# Shaping a minibinder for a DUF1826 protein

The target is a DUF1826 domain-containing protein from Alphaproteobacteria, and the binder is a largely helical, 85-residue miniprotein.

Target sequence: MQPERSVGVARLIAADLHPGAQRLSRTSLEAGPISLLPRTLEPFILHAIDSIPVAALPCLRLEGTGFSMKAALHGAFIASEFAPDWLADWMSDDIAFLAHLFQDLTGAQTVQVRLEAVDDDGCRRFHADAVHFRLVTTYRGPGTQWISPRALCGRAPASPVSREAIRQLDRGTVAILRGSKGETPERPSLLHRSPPIEGSNIVRLFLAIDDAADHDHSTQEKSHDQ

Starting binder: MVVVDLGIPKIAYHFLMEARRGGEERLRRVAEEVLEDPERYVDELRAAFRELRGRDPTEEELEELKDKVVGFARRLLEEYEAAAR

Modelled complex:
């Protein structure tokens, strides 16, 4: 039987390279503080995500690999009944793919995946995450805001910046950000923040993936500095 | 209109996950063969690209597709080794 295979493939991988998208490689990832992978999700997927009741939006944190991630996420999504089965399958597949990509590009042995529904500003200041790299994308609501390092030149991270200096990821666009653990004087980290949405009746659904080892406290590295 | 996303890496990912439908042993074998010589699967990779994009890949696109499938295969095999410890 060939029909069910074709339908599943079309629904799960109905995707194309965004015009003008740059190729990602380990080398290109290390060249700049942000790598952008533009994508436009199908309107029916966007509409389905927008139709999820706010109270049902998923909020979870998992550690694992792209290999193990799909089954774990799919099981959690099905158990919560937040969406039709096809959307739960699509989302678990998309996150597992992004986890595989992150591991391939960064060499991470395990990843931490966070999928969060947020109705506040989070951190209002522009900041760098305490990781080597972090992959982000926004499934619902406005995307992450970031500042070109050029626009921040000579300014403290908490300083006010002009609106023209603030960039914002389009919904669905994937970005990989260099965090503070990956910076050098020649390769600065990227400053970013949650968009200001507090009190706006907006709930963001966003994904963050980073190296699970960046959260490992087993060595107690401060014991030598005491 | 088809969803536009990360294109070539996505095709490489789904090529490998299609092997998983035949079981974990088949996935491991395909990953090993891809890592040894991705040219073994070039016709299948072209077909996967054609299915998603509706056209044949350019040589540049095919090279990128091979590179991504090798990278994902390497990662999968590293996971199998870690699980065996």
């Amino acid at each position: 039987m060939q029909p069910e295979r074709s339908v599943g493939v079309a629904r799960l991988i109905a995707a194309d390279l965004h015009p003008g998208a740059q190729r990602l490689s380990r080398t290109s990832l290390e060249a700049g503080p942000i790598s952008l992978l533009p994508r436009t999700l199908e309107p029916f997927i966007l509409h389905a995500i927008d139709s999820i009741p706010v109270a049902a939006l998923p909020c979870l944190r998992l550690e694992g690999t792209g290999f193990s991630m799909k089954a774990a996420l799919h099981g959690a999504f099905i158990a919560s009944e937040f969406a039709p089965d096809w959307l739960a399958d699509w989302m678990s597949d998309d996150i597992a793919f992004l986890a595989h990509l992150f591991q391939d590009l960064t060499g991470a042995q395990t990843v931490q995946v966070r999928l969060e529904a947020v109705d506040d500003d989070g951190c209002r200041r522009f900041h760098a995450d305490a990781v080597h790299f972090r992959l982000v994308t926004t499934y619902r609501g406005p995307g992450t805001q970031w500042i070109s390092p050029r626009a921040l030149c000579g300014r403290a991270p908490a300083s006010p910046v002009s609106r023209e200096a603030i960039r914002q990821l389009d919904r669905g666009t994937v970005a990989i950000l260099r965090g503070s653990k990956g910076e050098t004087p020649e390769r600065p980290s990227l400053l970013h923040r949650s968009p200001p949405i507090e009190g706006s009746n907006i709930v963001r659904l966003f994904l963050a993936i980073d190296d699970a080892a960046d959260h490992d406290h087993s060595t107690q590295e401060k014991s030598h500095d005491q | 209109m088809v969803v536009v996303d990360l294109g070539i890496p996505k095709i490489a990912y789904h090529f490998l996950m299609e092997a998983r439908r035949g079981g974990e042993e088949r996935l491991r074998r395909v990953a090993e063969e891809v890592l040894e010589d991705p040219e073994r699967y070039v016709d299948e990779l072209r077909a996967a690209f054609r299915e998603l994009r509706g056209r044949d890949p350019t040589e540049e696109e095919l090279e990128e597709l091979k590179d991504k499938v090798v990278g994902f295969a390497r990662r999968l095999l590293e996971e199998y080794e870690a699980a065996a410890r």

The binder meets the target mainly through its first and fourth helices. The first lies against target Ile13, Asp93, Asp94 and Phe97, while the fourth reaches from target Arg23 past His100 and Asp104 to Phe67. All structures and binding effects here are computed, and none is measured in a laboratory.

Each design makes substitutions in the template, the best binder so far.

## p.Lys10Arg and p.Leu76Phe

Binder Lys10 touches target Ile13 and Phe97 and forms a salt bridge with Asp94, while binder Leu76 rests on target Phe67. What's the verdict on these substitutions?

Stronger predicted binding, and this design becomes the template. Arg10 bridges to both target Asp93 and Asp94, despite nearing the like-charged Arg39, and Phe76 stays against target Phe67. Arginine's broad charged tip may suit the adjacent acids, though the larger aromatic side chain could also contribute.

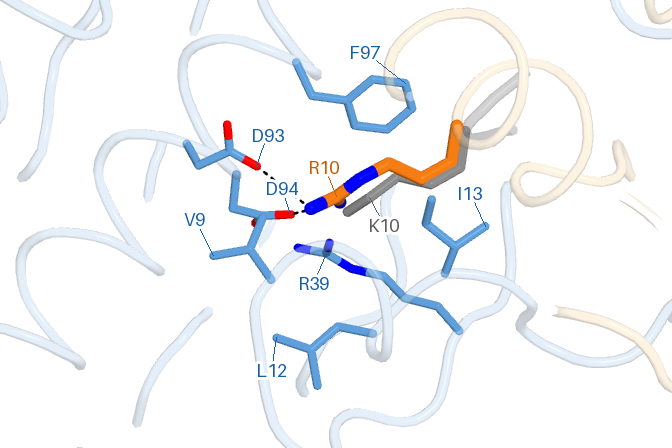
Binder p.Lys10Arg near target Asp93, Asp94 and Phe97, with the old side chain gray, the new one orange and target residues blue. The close-ups each come from a single predicted structure, whose polar contacts are dashed; the text follows the consensus of the predictions, so the two can differ.

## p.Arg10Ile and p.Arg20Tyr

Binder Arg10 pairs with target Asp93 and Asp94, and binder Arg20 hydrogen-bonds to the backbone of target Phe67. What is the net effect of replacing both?

A predicted loss, with no reliable placement of the binder. Isoleucine cannot form salt bridges, and tyrosine may not reproduce the backbone bond.

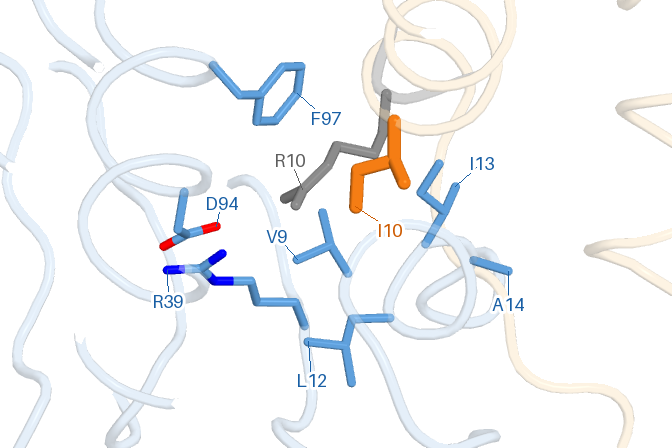
Binder p.Arg10Ile, overlaid on the template's pose near target Ile13, Asp94 and Phe97.

## p.Arg53Tyr and p.Phe72Val

Binder Arg53 only grazes target Leu17, while binder Phe72 leans on target His100 and Asp104. What follows from these substitutions?

Improvement, and a large one by prediction, making this the template. The binder shifts, with Tyr53 against target Leu17 and Val72 against target Phe67 and His100. Binder Tyr13 trades its hydrogen bond to target Asp93 for one to the Gly66 backbone, and joins binder Met17 on target Phe67. The smaller valine may allow this reseating, while Tyr53 may add useful nonpolar contact.

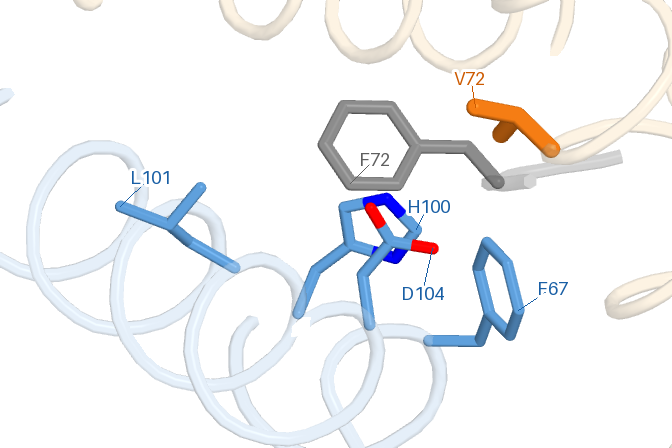
Binder p.Phe72Val among target Phe67, His100 and Asp104.

## p.Glu60Tyr and p.Arg75Thr

Binder Glu60 forms a salt bridge with target Arg23. Binder Arg75 forms another with target Asp104 and touches Phe67. How does recognition respond to these substitutions?

It is predicted to suffer, so the template stays. Tyr60 hardly reaches target Arg23, and Thr75 keeps only the Phe67 contact. Giving up both charge pairs together is a plausible cause.

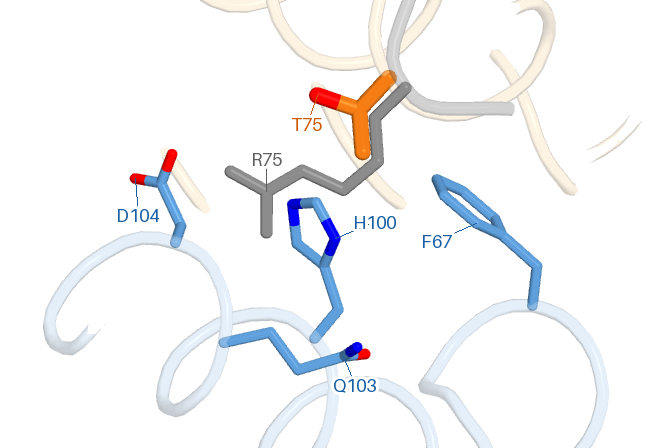
Binder p.Arg75Thr beside target Phe67, Gln103 and Asp104.

## p.His14Asn and p.Val72Phe

Binder His14 brushes target Asp93 and Phe97, and binder Val72 touches target Phe67 and His100. Is this design an upgrade, a downgrade or a lateral move?

A predicted downgrade. Asn14 finds no lasting partner, and Phe72 returns to target His100 and Asp104. Binder Tyr13 loses its hold on target Gly66 and Phe67. That supports a preference for a small residue at 72, although Asn14 may share the blame.

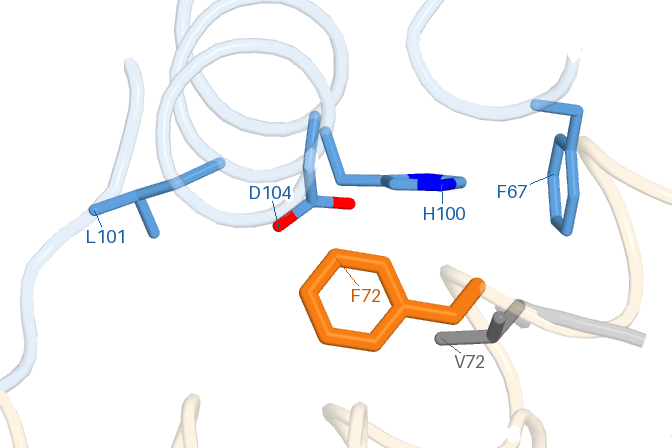
Binder p.Val72Phe among target Phe67, His100 and Asp104.

## p.Met1His and p.Leu6Asn

Binder Met1 nestles against target Ile34, Leu36 and Trp146, and binder Leu6 against target Leu37 and Leu101. Do these substitutions enhance binding?

No, modelled binding is greatly diminished. The binder moves, neither new residue holds a contact, and binder Pro9 leaves target Phe97. Polar side chains probably suit these oily patches poorly.

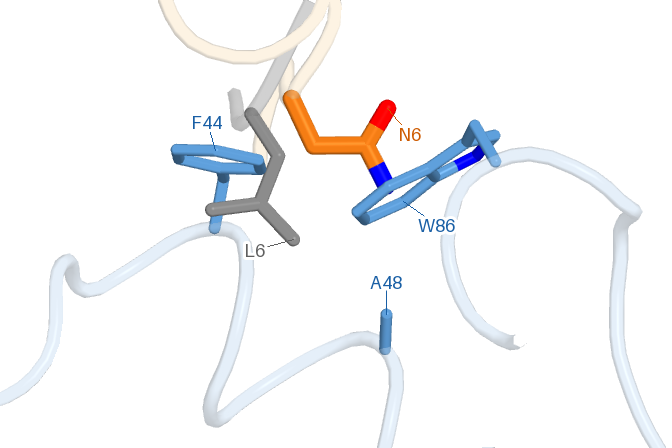
Binder p.Leu6Asn, with the old binder overlaid on the new pose near target Phe44, Ala48 and Trp86.

## p.Glu64Leu and p.Glu79Arg

Binder Glu64 makes a salt bridge with target Arg23. Binder Glu79 hydrogen-bonds to target Thr65 and touches Phe67. What's the verdict here?

Much weaker predicted binding, without a dependable pose. Leucine gives up the charge pair, and arginine puts a hydrogen-bond donor where glutamate offers an acceptor. This design cannot separate the two effects.

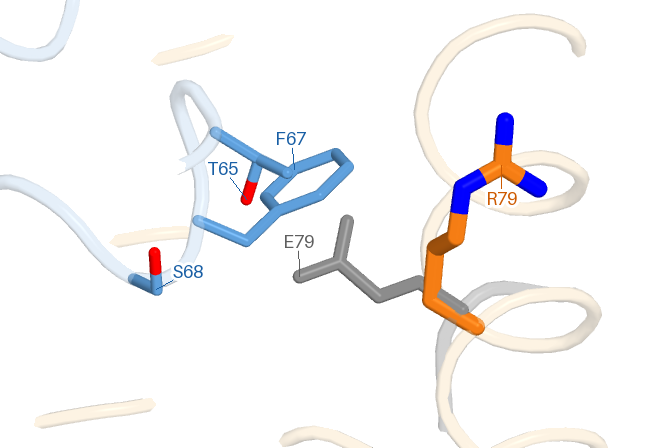
Binder p.Glu79Arg, overlaid on the template's pose beside target Thr65 and Phe67.

## p.Val4Gly, p.Glu64Phe and p.Ala83Glu

Binder Val4 touches target Leu24 and Leu37 and shares a backbone hydrogen bond with Leu36. Binder Glu64 pairs with target Arg23, while binder Ala83 has no regular partner. What is the net effect of all three substitutions?

A predicted gain, giving a new template. Gly4 keeps the backbone bond, Phe64 lies against target Arg23, and Glu83 stays uninvolved. Binder Val2 now reaches target Gln22 and Leu24, and binder Leu6 reaches target Arg39.

Glycine may let the N-terminal segment settle closer, and an aromatic ring can interact well with arginine's positive charge. The salt bridge at 64 appears dispensable, casting more suspicion on the earlier p.Glu79Arg.

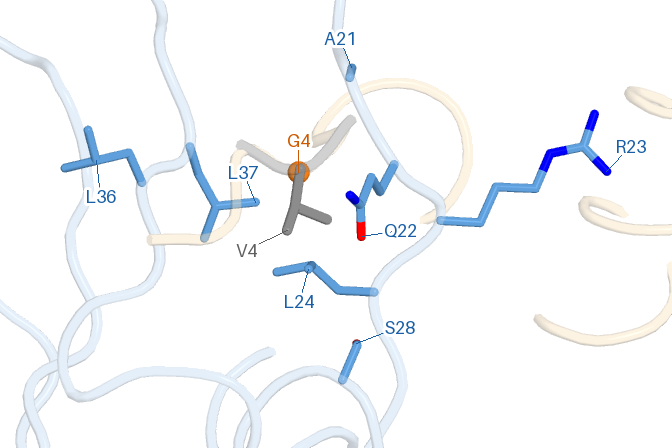
Binder p.Val4Gly beside target Leu24, Leu36 and Leu37.

## p.Arg75Ile and p.Phe76Tyr

Binder Arg75 and Phe76 both touch target Phe67, and Arg75 also hydrogen-bonds to the target's Gln103 backbone. What is the consequence of these substitutions?

None, as far as the prediction can tell, and the template is kept. Both new residues still meet target Phe67, with Ile75 also touching target Asp104. Binder Lys68 gains a hydrogen bond to the target's Leu24 backbone. Preserving the nonpolar contact may be enough here.

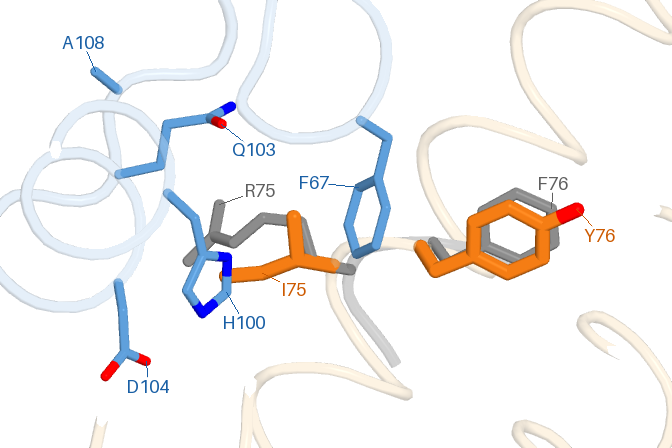
Binder p.Arg75Ile and p.Phe76Tyr near target Phe67, Gln103 and Asp104.

## p.Asp5Met and p.Tyr13Leu

Binder Asp5 touches target Leu17. Binder Tyr13 lies against target Phe97 and His100 and hydrogen-bonds to the Gly66 backbone. How does recognition fare with these substitutions?

It suffers badly in the prediction, which yields no trustworthy pose. Leucine lacks both tyrosine's ring and its hydroxyl, a likely cost, though Met5 could also matter.

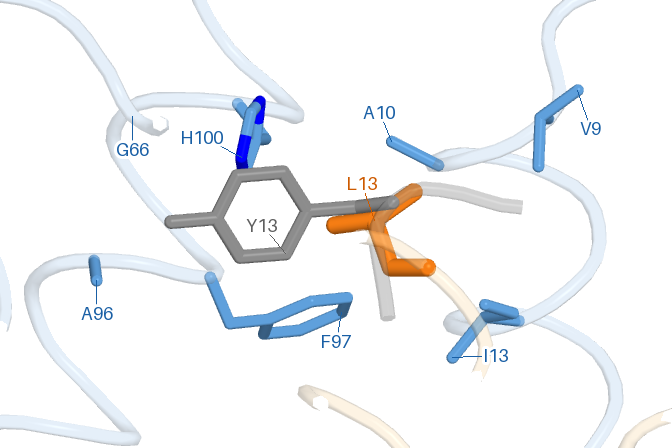
Binder p.Tyr13Leu near target Gly66, Phe97 and His100.

## p.Met1Gly and p.Tyr13Leu

Binder Met1 covers target Ile34, Leu36 and Trp146, while binder Tyr13 links target Gly66, Phe97 and His100. Where does this design stand against the template?

It is a steep predicted downgrade, and the binder's placement is uncertain. Both designs carrying Leu13 fare poorly, which points toward the tyrosine, but glycine also strips away Met1's hydrophobic side chain.

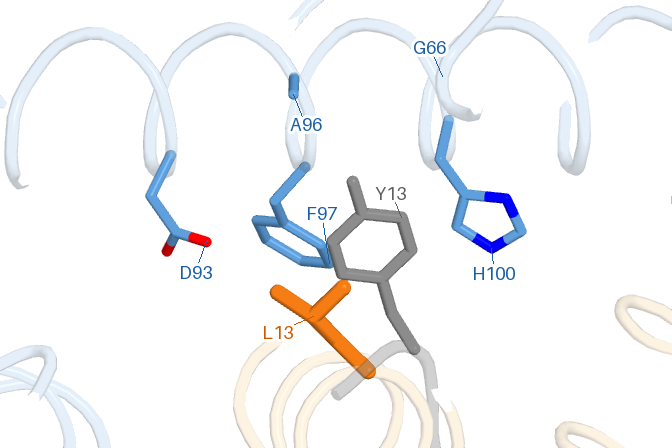
Binder p.Tyr13Leu, overlaid on the template's pose near target Gly66, Phe97 and His100.

## p.Met1Ile, p.Val3Ala and p.Ile11Val

Binder Met1 occupies the patch around target Trp146. Binder Val3 touches target Pro38 and shares a backbone bond with Gln22, while binder Ile11 makes no consistent contact. Do these conservative substitutions enhance binding?

No, predicted binding falls sharply. The binder shifts, and none of the new residues holds onto the target. Binder Val2 loses its backbone bond to target Ile34, and binder His14 its bond to target Asp93. The N-terminal segment seems to need particular shapes as well as hydrophobicity.

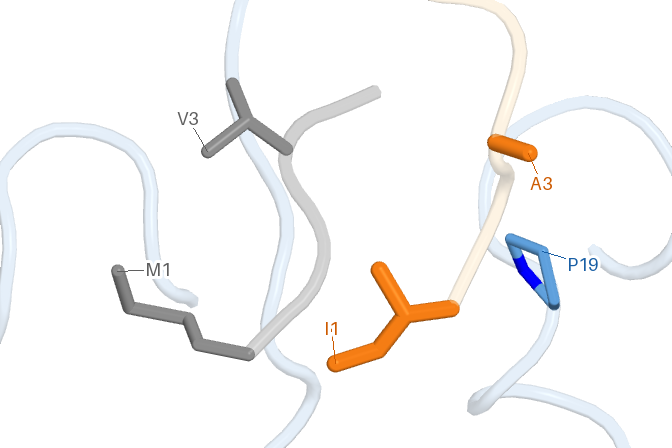
Binder p.Val3Ala and p.Met1Ile, with the old binder overlaid on the new pose near target Pro19.

## p.Val2Ile, p.Gly4Val and p.Leu52Glu

Binder Val2 touches target Gln22, Leu24 and Ser35 and pairs its backbone with Ile34 and Leu36. Binder Gly4 also bonds to target Leu36, and binder Leu52 rests on target Ala10. What's the verdict on this trio?

Far weaker predicted binding, with no convincing pose. Earlier templates carry Val4, so it is unlikely to be the whole cause. Ile2 may crowd the strand pairing, or Glu52 may bring a charge into nonpolar surroundings.

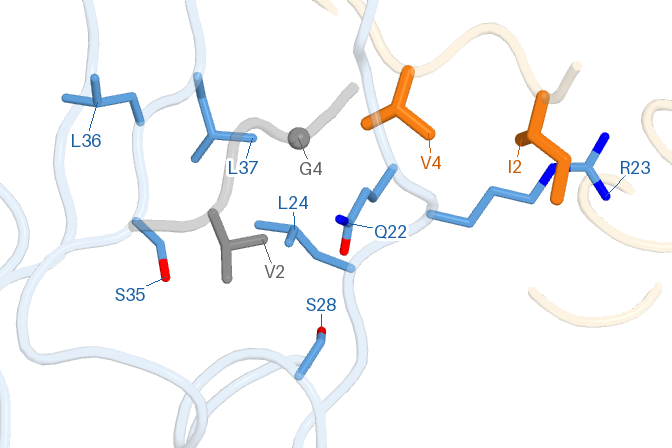
Binder p.Val2Ile and p.Gly4Val, overlaid on the template's pose near target Leu24, Ser35 and Leu36.

## p.Arg20Lys and p.Glu79Ala

Binder Arg20 hydrogen-bonds to the backbone of target Phe67, and binder Glu79 to target Thr65. What is the net effect of these substitutions?

A large predicted loss. Lys20 has no stable contact, and Ala79 only skims target Phe67. The binder moves, and distant contacts with target Leu17, Gln22 and Leu24 also go. The hydrogen bonds to this target loop may help orient the whole binder.

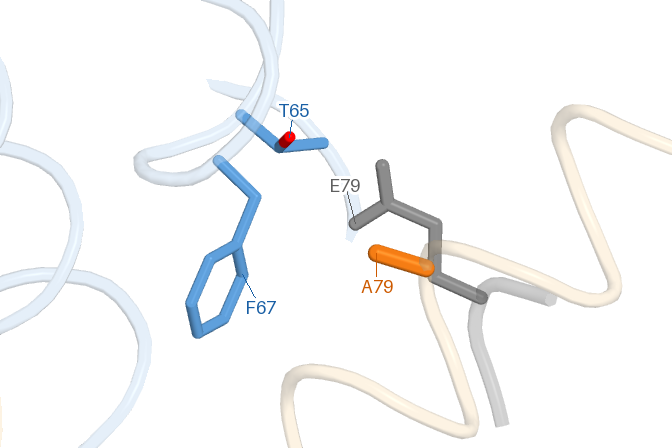
Binder p.Glu79Ala beside target Thr65 and Phe67.

## p.Arg10Gly and p.Arg75Lys

Binder Arg10 touches target Val9 and Phe97 and bridges to Asp93 and Asp94. Binder Arg75 contacts target Phe67 and Gln103. Which word describes the effect of these substitutions?

Decline, predicted to be severe, with the pose left unresolved. Since 75 accepts isoleucine in an earlier design, Gly10 is the likelier cause. It removes the salt bridges and may destabilize the helix.

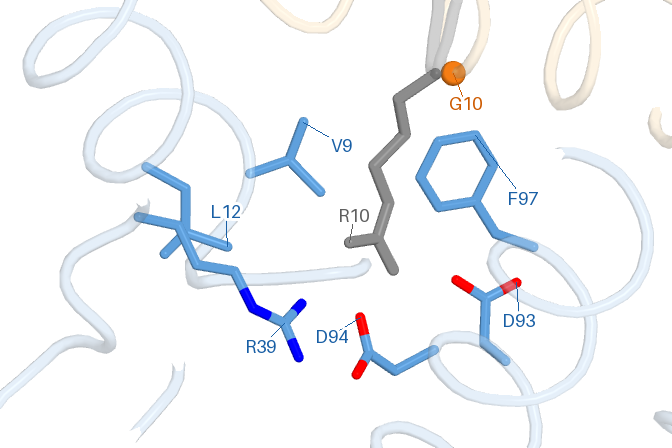
Binder p.Arg10Gly, overlaid on the template's pose near target Asp93, Asp94 and Phe97.

## p.Asp5Glu, p.Leu6Met and p.Phe49Met

Binder Asp5 touches target Leu17, which binder Phe49 just brushes. Binder Leu6 sits against target Leu37, Arg39 and Phe97. What happens to recognition with these substitutions?

Modelled recognition suffers greatly. In a shifted pose, Met6 meets target Leu37, Phe97 and Leu101, Glu5 grazes target Leu24, and Met49 has no lasting contact. Binder Met1 loses target Ile34 and Trp146. The N-terminal segment may be dislodged, but the contacts do not show which substitution is responsible.

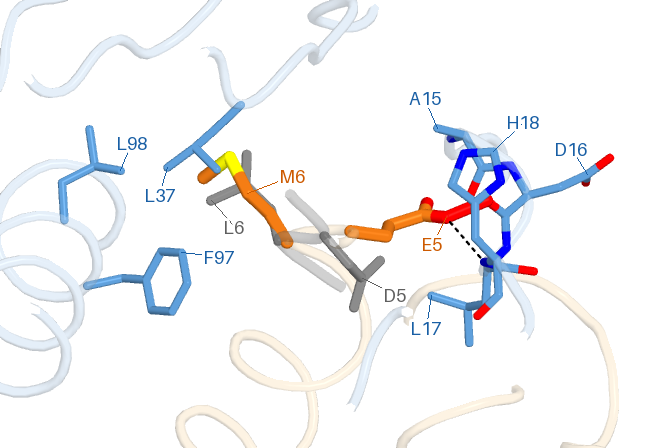
Binder p.Leu6Met and p.Asp5Glu near target Leu17, Leu37 and Phe97.

## The resulting binder

The best design overall carries p.Val4Gly, p.Lys10Arg, p.Arg53Tyr, p.Glu64Phe, p.Phe72Val, p.Leu76Phe and p.Ala83Glu. It is predicted to bind far better than the starting design, with a confidently modelled interface.

Final binder: MVVGDLGIPRIAYHFLMEARRGGEERLRRVAEEVLEDPERYVDELRAAFRELYGRDPTEEELEFLKDKVVGVARRFLEEYEAEAR

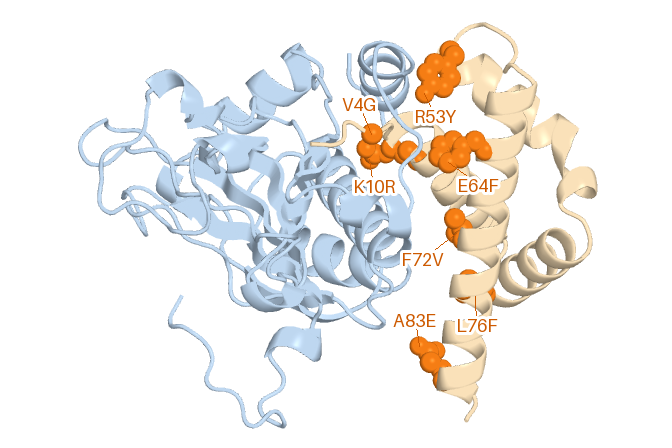
The final complex, with the target pale blue, the binder pale orange and side chains that differ from the start shown as orange spheres.

## What this target wants

Because the substitutions come in groups, each preference is an inference. The predictions favor an N-terminal segment that pairs its backbone with the target's Ile34–Leu36 strand, with binder Met1 and Leu6 on hydrophobic patches, valines at 2 and 3, and a compact residue at 4.

In the binder's first helix, they favor a positive charge at 10, preferably arginine, facing target Asp93 and Asp94. Binder Tyr13 supplies a ring for target Phe97 and His100 and a hydrogen bond for Gly66.

Around target Phe67, they favor a small hydrophobic residue at binder position 72 and an aromatic one at 76, with binder Arg20 and Glu79 hydrogen-bonding to the target loop. Position 75 has some latitude. Aromatic residues at binder positions 53 and 64 appear to suit target Leu17 and Arg23.

The predictions argue against polar residues at binder positions 1, 6 and 52, bulk at 72, and losing the charge at 10 or the hydrogen bonds at 13, 20 and 79. Near the N-terminus, even conservative substitutions look risky.